A nanobody against a DUF4440 domain-containing protein from Necator americanus

The starting design is a nanobody that lies along a helix of its target, a DUF4440 domain-containing protein from Necator americanus.

Target: MGSSPEAKSILAPLILEMKESLEEGNIDKIAAFYDPDAVFIEIGKSGVWGKEIKPKLMEWDQRLGKTTYKPTEEKYEMAGDYIIITMNVDVKSEKMGDIKMKITQIWRKSNNTYLIMHDEFAVL

Starting nanobody: EVQLVESGGGLVQAGGSLRLSCAASGSTFNILVMGWYRQAPGKQRVVVASILLDGETDYSNSVKGRFTISRDNAKNTVYLQMNSLKPEDTAVYYCWLYRRRAGYYWGQGTQVTVSS

Here is the predicted structure of the unmutated complex.
């Protein structure tokens, strides 16, 4: 059940491309969605920012192996140049089996696209 | 750089049909999604429909069953077949697309006016 159709329309292609990049395991493509000053937080466990995000993505890629991602229950809010998405994601991981995550991301408009400024998640 | 050119807008009576087209030119590599927004006078832009490279479609509830989006990937063109038109469909219709790793592009819009 979406809360902002405009925000959903804008962000859905980016979410799809990020899903494709995650499933491909292409760390450079995944990292390119993050603003240079972004933060990446596993709630209650870790937080990194900026240049430290790419190593953290590599760590997760190694832990999970081949994956598929299915976002559900997406909710979108738009505030000026920012879009906030909250969602559940079902992940099927080669190495870890079925995983559920709850994710909150804040995207900021940058030129003709959006980049992630804040990415936080919890493994449920 | 991508240029989008819409066509097919116009005046039509309620219950009638129109077909919009939008052709992309320039750097048309990796077009993942094409779609349509509309904006009625004095209102915010709202989603109409989108279509992915593989043909998967999404529609707003207000147009489901009446509008059909399609794309011709060889021509980099998206279409919107609008049937059973209502006065509330009156708006400027904007074509847009998303290119992987390059971002969003929008057209200048085409007017659709549905008289009662």
């Amino acid at each position: 059940m979406g809360s902002s159709p405009e925000a959903k329309s804008i962000l859905a292609p980016l979410i799809l491309e990020m899903k494709e990049s995650l499933e491909e395991g292409n760390i450079d493509k995944i990292a390119a969605f993050y603003d240079p000053d972004a933060v990446f937080i596993e709630i209650g466990k870790s937080g990194v920012w900026g240049k430290e995000i790419k190593p953290k993505l590599m760590e997760w890629d190694q832990r999970l192996g081949k994956t598929t991602y299915k976002p559900t229950e997406e909710k979108y809010e738009m505030a000026g140049d920012y879009i906030i998405i909250t969602m559940n994601v079902d992940v099927k991981s080669e190495k870890m089996g079925d995983i559920k995550m709850k994710i909150t991301q804040i995207w900021r408009k940058s030129n003709n696209t959006y980049l992630i400024m804040h990415d936080e998640f919890a493994v449920l | 750089e991508v240029q989008l050119v819409e066509s097919g807008g116009g005046l039509v009576q309620a219950g009638g049909s129109l077909r919009l087209s939008c052709a992309a030119s320039g750097s048309t590599f990796n077009i993942l999604v094409m779609g349509w927004y509309r904006q009625a006078p004095g209102k915010q832009r709202v989603v109409v429909a989108s279509i992915l490279l593989d043909g998967e479609t999404d529609y707003s509830n207000s147009v489901k069953g009446r509008f059909t989006i399609s794309r011709d990937n060889a021509k980099n063109t998206v279409y919107l077949q609008m049937n059973s038109l209502k006065p509330e469909d009156t708006a400027v219709y904007y074509c847009w697309l998303y290119r992987r790793r390059a971002g969003y592009y929008w057209g200048q819009g085409t007017q659709v006016t549905v008289s009662s």

Residues are numbered sequentially along each chain, without an antibody numbering scheme. The nanobody's CDR1 meets target Pro13 and Leu16, and its framework Tyr37 meets Ser9. CDR3 follows the helix from Ile10 to Glu20 and reaches a target loop at Asn112. All structures and outcomes here are computed, and none is measured. Each variant is compared with the baseline, the best design so far.

1. What does Arg101Val in the nanobody's CDR3 do? Prediction: the swap is severely damaging. Arginine hydrogen-bonds to target Glu17 through its backbone and holds its positive charge near that of target Lys29. Valine removes that possible repulsion, yet the variant finds no reliable placement. The contacts alone do not explain this.

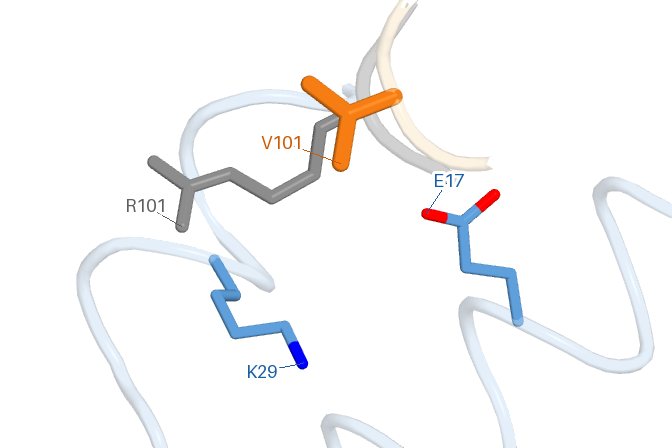
Arg101Val beside Glu17 and Lys29, with the old side chain gray, the new one orange and target residues blue. In every panel, a dashed line is a polar contact in that particular model; the text counts only contacts that most of the models share.

2. How does Gly103Tyr, also in CDR3, fare? Prediction: affinity falls steeply. Glycine only brushes target Asn112 and Thr113, and with tyrosine the binding mode becomes uncertain. The loop may lack room for a ring, or may need a backbone shape that glycine adopts most easily.

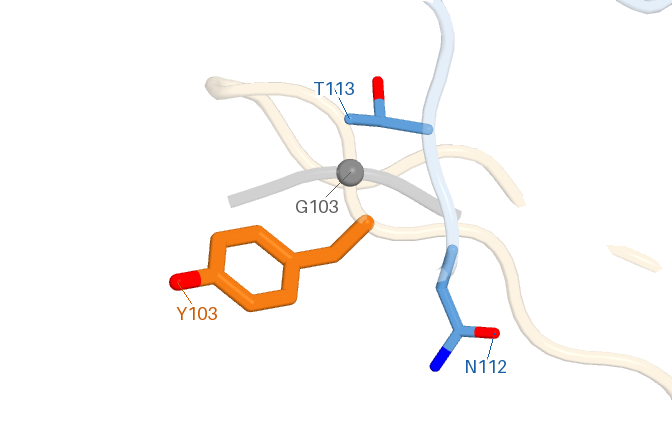
Gly103Tyr with target Asn112 and Thr113.

3. And Gly103Lys? Prediction: the variant binds far worse. A flexible, charged chain beside target Asn112 and Thr113 also leaves the complex poorly defined. Two such different replacements suggest that glycine's small size or backbone freedom matters.

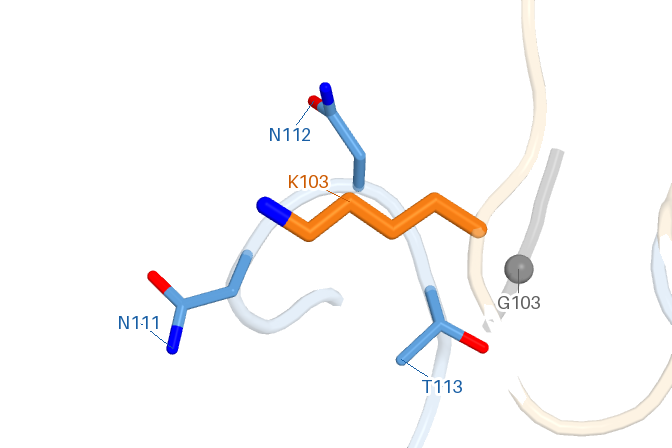
Gly103Lys with target Asn111, Asn112 and Thr113.

4. What follows from Tyr98Leu in CDR3? Prediction: it strongly destabilizes the complex. Tyrosine rests against target Pro13 and Leu14 and hydrogen-bonds to Glu17. Leucine has neither the flat ring nor the hydroxyl, and losing both probably explains why no dependable arrangement emerges.

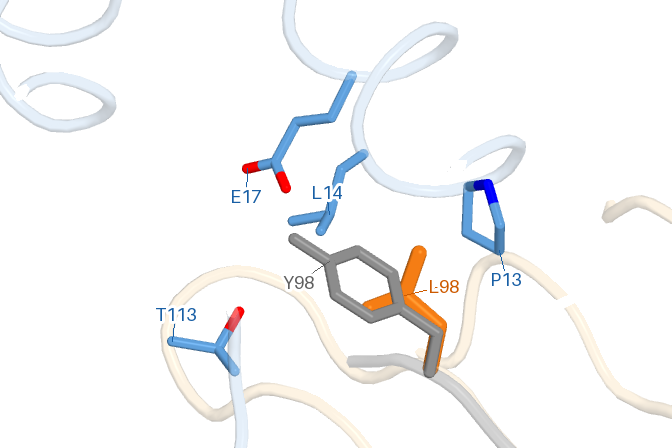
Tyr98Leu laid onto the baseline pose, with target Pro13, Leu14 and Glu17.

5. What about Leu32Gly in CDR1? Prediction: affinity drops sharply. Leucine makes a hydrophobic contact with target Leu16, whereas the glycine variant has no clear docking position. Removing the side chain presumably uncovers that patch and may loosen the loop.

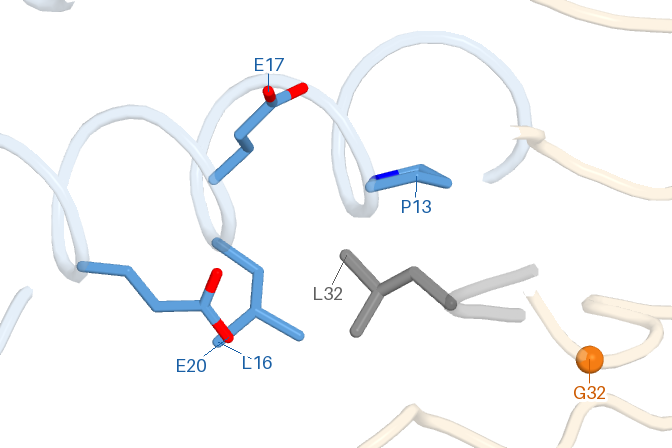
Leu32Gly laid onto the baseline pose, with target Pro13, Leu16 and Glu17.

6. Does Phe29Ser in CDR1 change anything? Prediction: the swap is tolerated, with about equal affinity. Neither side chain keeps contact with the target, which probably explains the indifference. Elsewhere, nanobody Val47 gains contact with target Glu6, and Arg101 no longer has its charge close to target Lys29. The starting design remains the baseline.

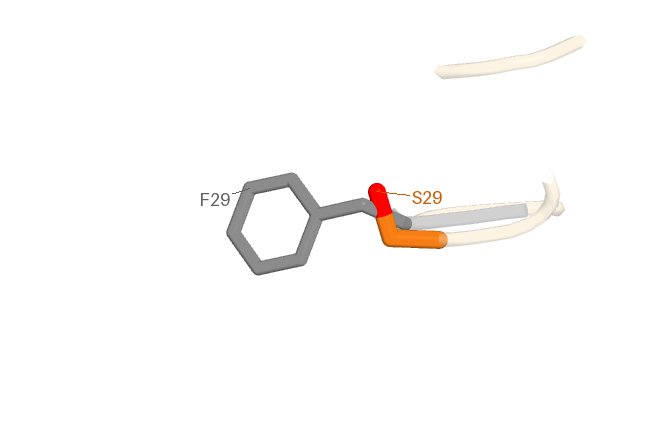
Phe29Ser, with no target residue close enough to draw.

7. What is the effect of Leu52Thr in CDR2? Prediction: the variant binds better. Both side chains only graze target Leu16, but nanobody Leu32 now also lies against target Glu17. The smaller threonine may let the neighbouring CDR1 settle closer to the helix. Thr52 joins the baseline.

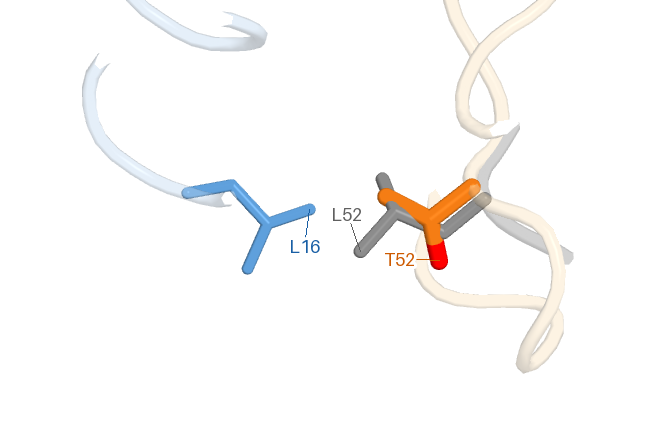
Leu52Thr with target Leu16.

8. How do Arg101Phe and Tyr104Pro act together in CDR3? Prediction: the pair is highly damaging. In this baseline Arg101 leans on target Lys29 and keeps its backbone bond to Glu17. Tyr104 covers target Ile10, Pro13 and Leu14, hydrogen-bonds to the Ile10 backbone, and uses its own backbone to bind Asn112. The variant has no settled position. Proline lacks both the aromatic ring and a backbone NH, but neither swap can be blamed alone.

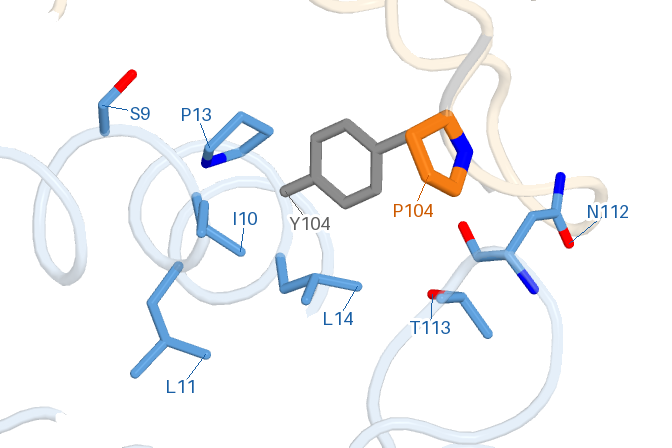
Tyr104Pro laid onto the baseline pose, with target Ile10, Pro13, Leu14 and Asn112.

9. What happens with Arg101Ile? Prediction: affinity falls. Isoleucine keeps the backbone bond to target Glu17 but loses the contact with Lys29, and a new salt bridge from nanobody Arg45 to target Glu6 does not compensate. Given the valine result too, arginine's long reach may be worth more than its charge costs.

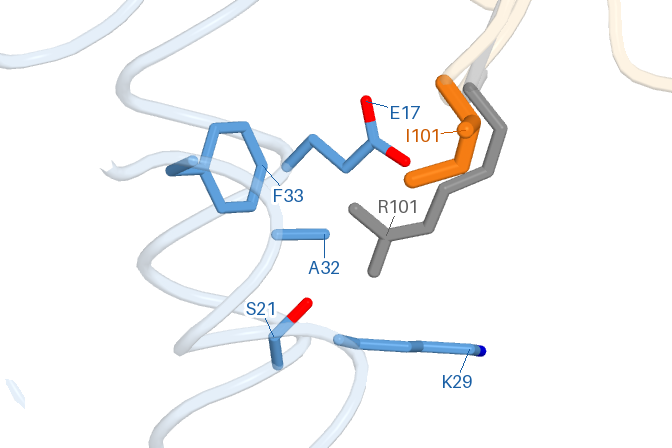
Arg101Ile with target Glu17, Lys29 and Phe33.

10. What do Arg100Lys and Gly103Glu do to CDR3? Prediction: together they greatly destabilize the complex. Arg100 lies against target Glu17 and forms a salt bridge with Glu20, while Gly103 skims Asn112 and Thr113. The variant cannot be placed with confidence. Lysine keeps the charge, and earlier results make the loss of glycine suspect, but the effects are not separated.

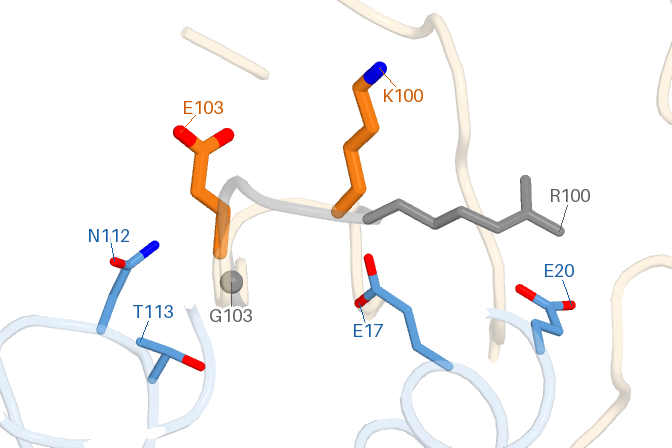
Arg100Lys and Gly103Glu laid onto the baseline pose, with target Glu17, Glu20, Asn112 and Thr113.

11. What about Arg101Asp with Tyr104Pro? Prediction: the variant binds much worse. Aspartate could attract target Lys29 but also repel Glu17, and proline again removes the ring that covers Ile10, Pro13 and Leu14. With two swaps and no trustworthy geometry, aspartate's own effect is unknown.

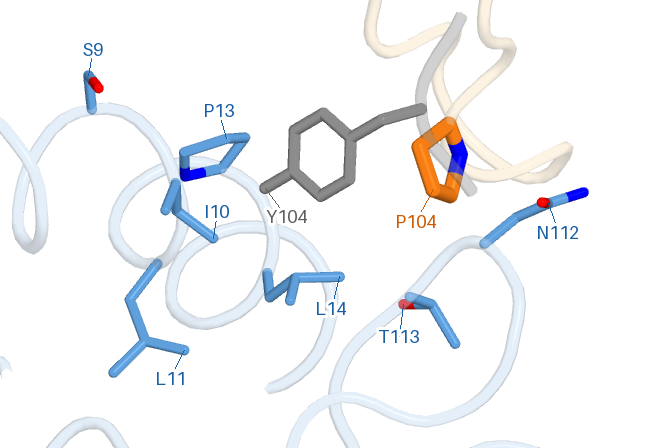
Tyr104Pro with target Ile10, Pro13, Leu14 and Asn112.

12. How does Tyr104Ile fare? Prediction: it reduces affinity drastically. Isoleucine is hydrophobic and retains a backbone NH, yet the docking is again unresolved. A short, branched side chain probably cannot span target Ile10, Pro13 and Leu14 as the ring does.

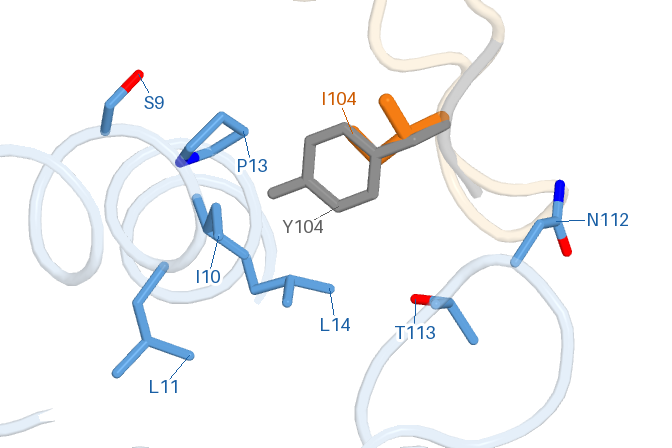
Tyr104Ile laid onto the baseline pose, with target Ile10, Pro13 and Leu14.

13. And Tyr104Phe? Prediction: the swap is advantageous. Phenylalanine gives up the hydrogen bond to the target's Ile10 backbone but preserves the contacts with Ile10, Pro13 and Leu14 and the backbone bonds to Asn112. Nanobody Arg45 also gains a salt bridge with target Glu6. The ring seems to be what counts, and this nonpolar patch may prefer it without a hydroxyl. Phe104 is carried forward.

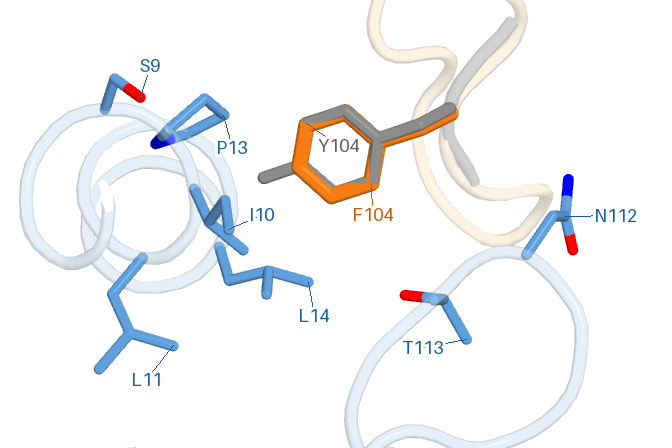
Tyr104Phe with target Ile10, Pro13, Leu14 and Asn112.

14. What comes of Phe104Leu with Tyr105Glu in CDR3? Prediction: affinity plunges. Leucine replaces the ring on the target's hydrophobic patch, and glutamate puts a charge where tyrosine lightly met target Asn112. No convincing binding mode remains. This fits a need for an aromatic residue at 104, though glutamate may contribute.

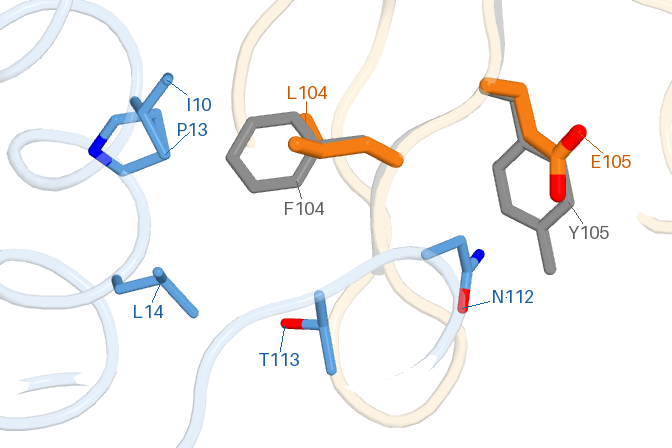
Phe104Leu and Tyr105Glu laid onto the baseline pose, with target Ile10, Pro13, Leu14 and Asn112.

15. What does Val33Ala in CDR1 do? Prediction: the variant binds worse. Alanine still meets target Pro13, as valine does, but nanobody Trp96 loses its contact with that proline. Valine's extra bulk may help hold the cluster around Pro13 together.

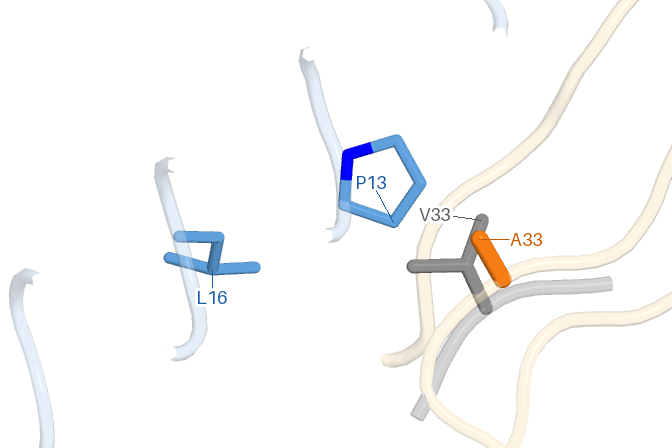
Val33Ala with target Pro13 and Leu16.

16. How do Ser50Tyr in CDR2 and Tyr105Phe in CDR3 combine? Prediction: they stabilize the complex. Ser50 has no lasting contact with the target, whereas tyrosine reaches its Ser9 and Ala12, small residues that leave room for a ring. Position 105 stays at the fringe of target Asn112. The added surface is a plausible cause, but neither swap is tested alone. Both enter the baseline.

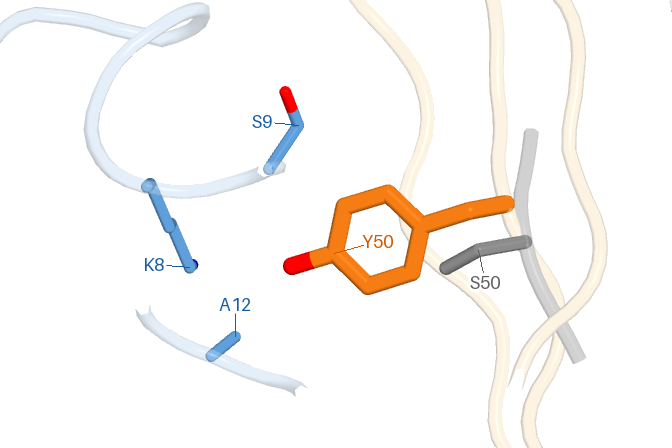
Ser50Tyr with target Lys8, Ser9 and Ala12.

17. What is the effect of Ala102Ser in CDR3? Prediction: affinity is essentially unchanged. The hydrogen bond to target Asn112 comes from the backbone, so either small residue can supply it. Nanobody Val46 gains contact with target Glu6, to no evident benefit. The baseline keeps alanine.

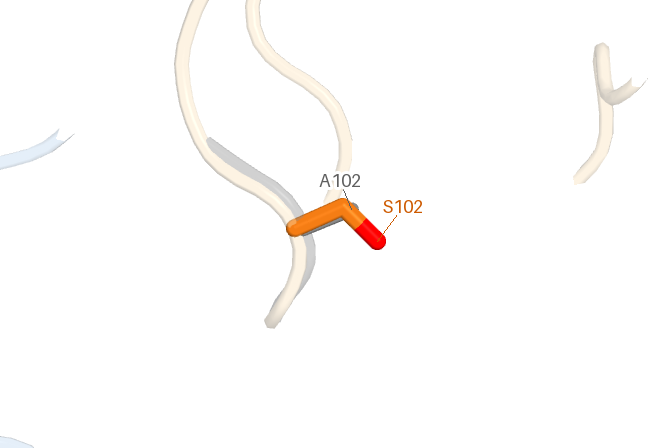
Ala102Ser, with no target residue drawn.

The best design carries Ser50Tyr, Leu52Thr, Tyr104Phe and Tyr105Phe. Its interface is modelled with confidence, and it is predicted to bind far better than the start.

Final nanobody: EVQLVESGGGLVQAGGSLRLSCAASGSTFNILVMGWYRQAPGKQRVVVAYITLDGETDYSNSVKGRFTISRDNAKNTVYLQMNSLKPEDTAVYYCWLYRRRAGFFWGQGTQVTVSS

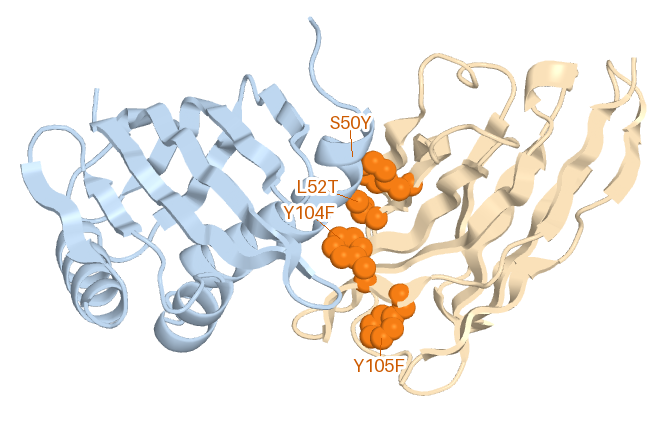
The final complex, with the target pale blue, the nanobody pale orange and the changed side chains as orange spheres.

What does this target want from a binder? The predictions favor nonpolar cover along its helix. That means an aromatic ring at nanobody position 104, preferably phenylalanine, over target Ile10, Pro13 and Leu14, with Tyr98 beside it bonding to target Glu17. They favor Leu32 against target Leu16, Val33 against Pro13, and the compact Thr52 nearby. Tyr50, favored together with Phe105, extends the cover to target Ser9 and Ala12.

Polar contacts frame this core in the final model. Nanobody Arg100 pairs with target Glu20, Asp58 with Lys8 and Tyr37 with Ser9, although none is tested alone. The CDR3 backbone binds target Glu17 and Asn112, and the predictions favor keeping Arg101 and Gly103 in that loop. Serine is tolerated at nanobody positions 29 and 102. The changes to avoid are aliphatic replacements for the rings at 98 and 104, trimming 32 or 33, branched hydrophobic residues at 101, and large side chains at 103.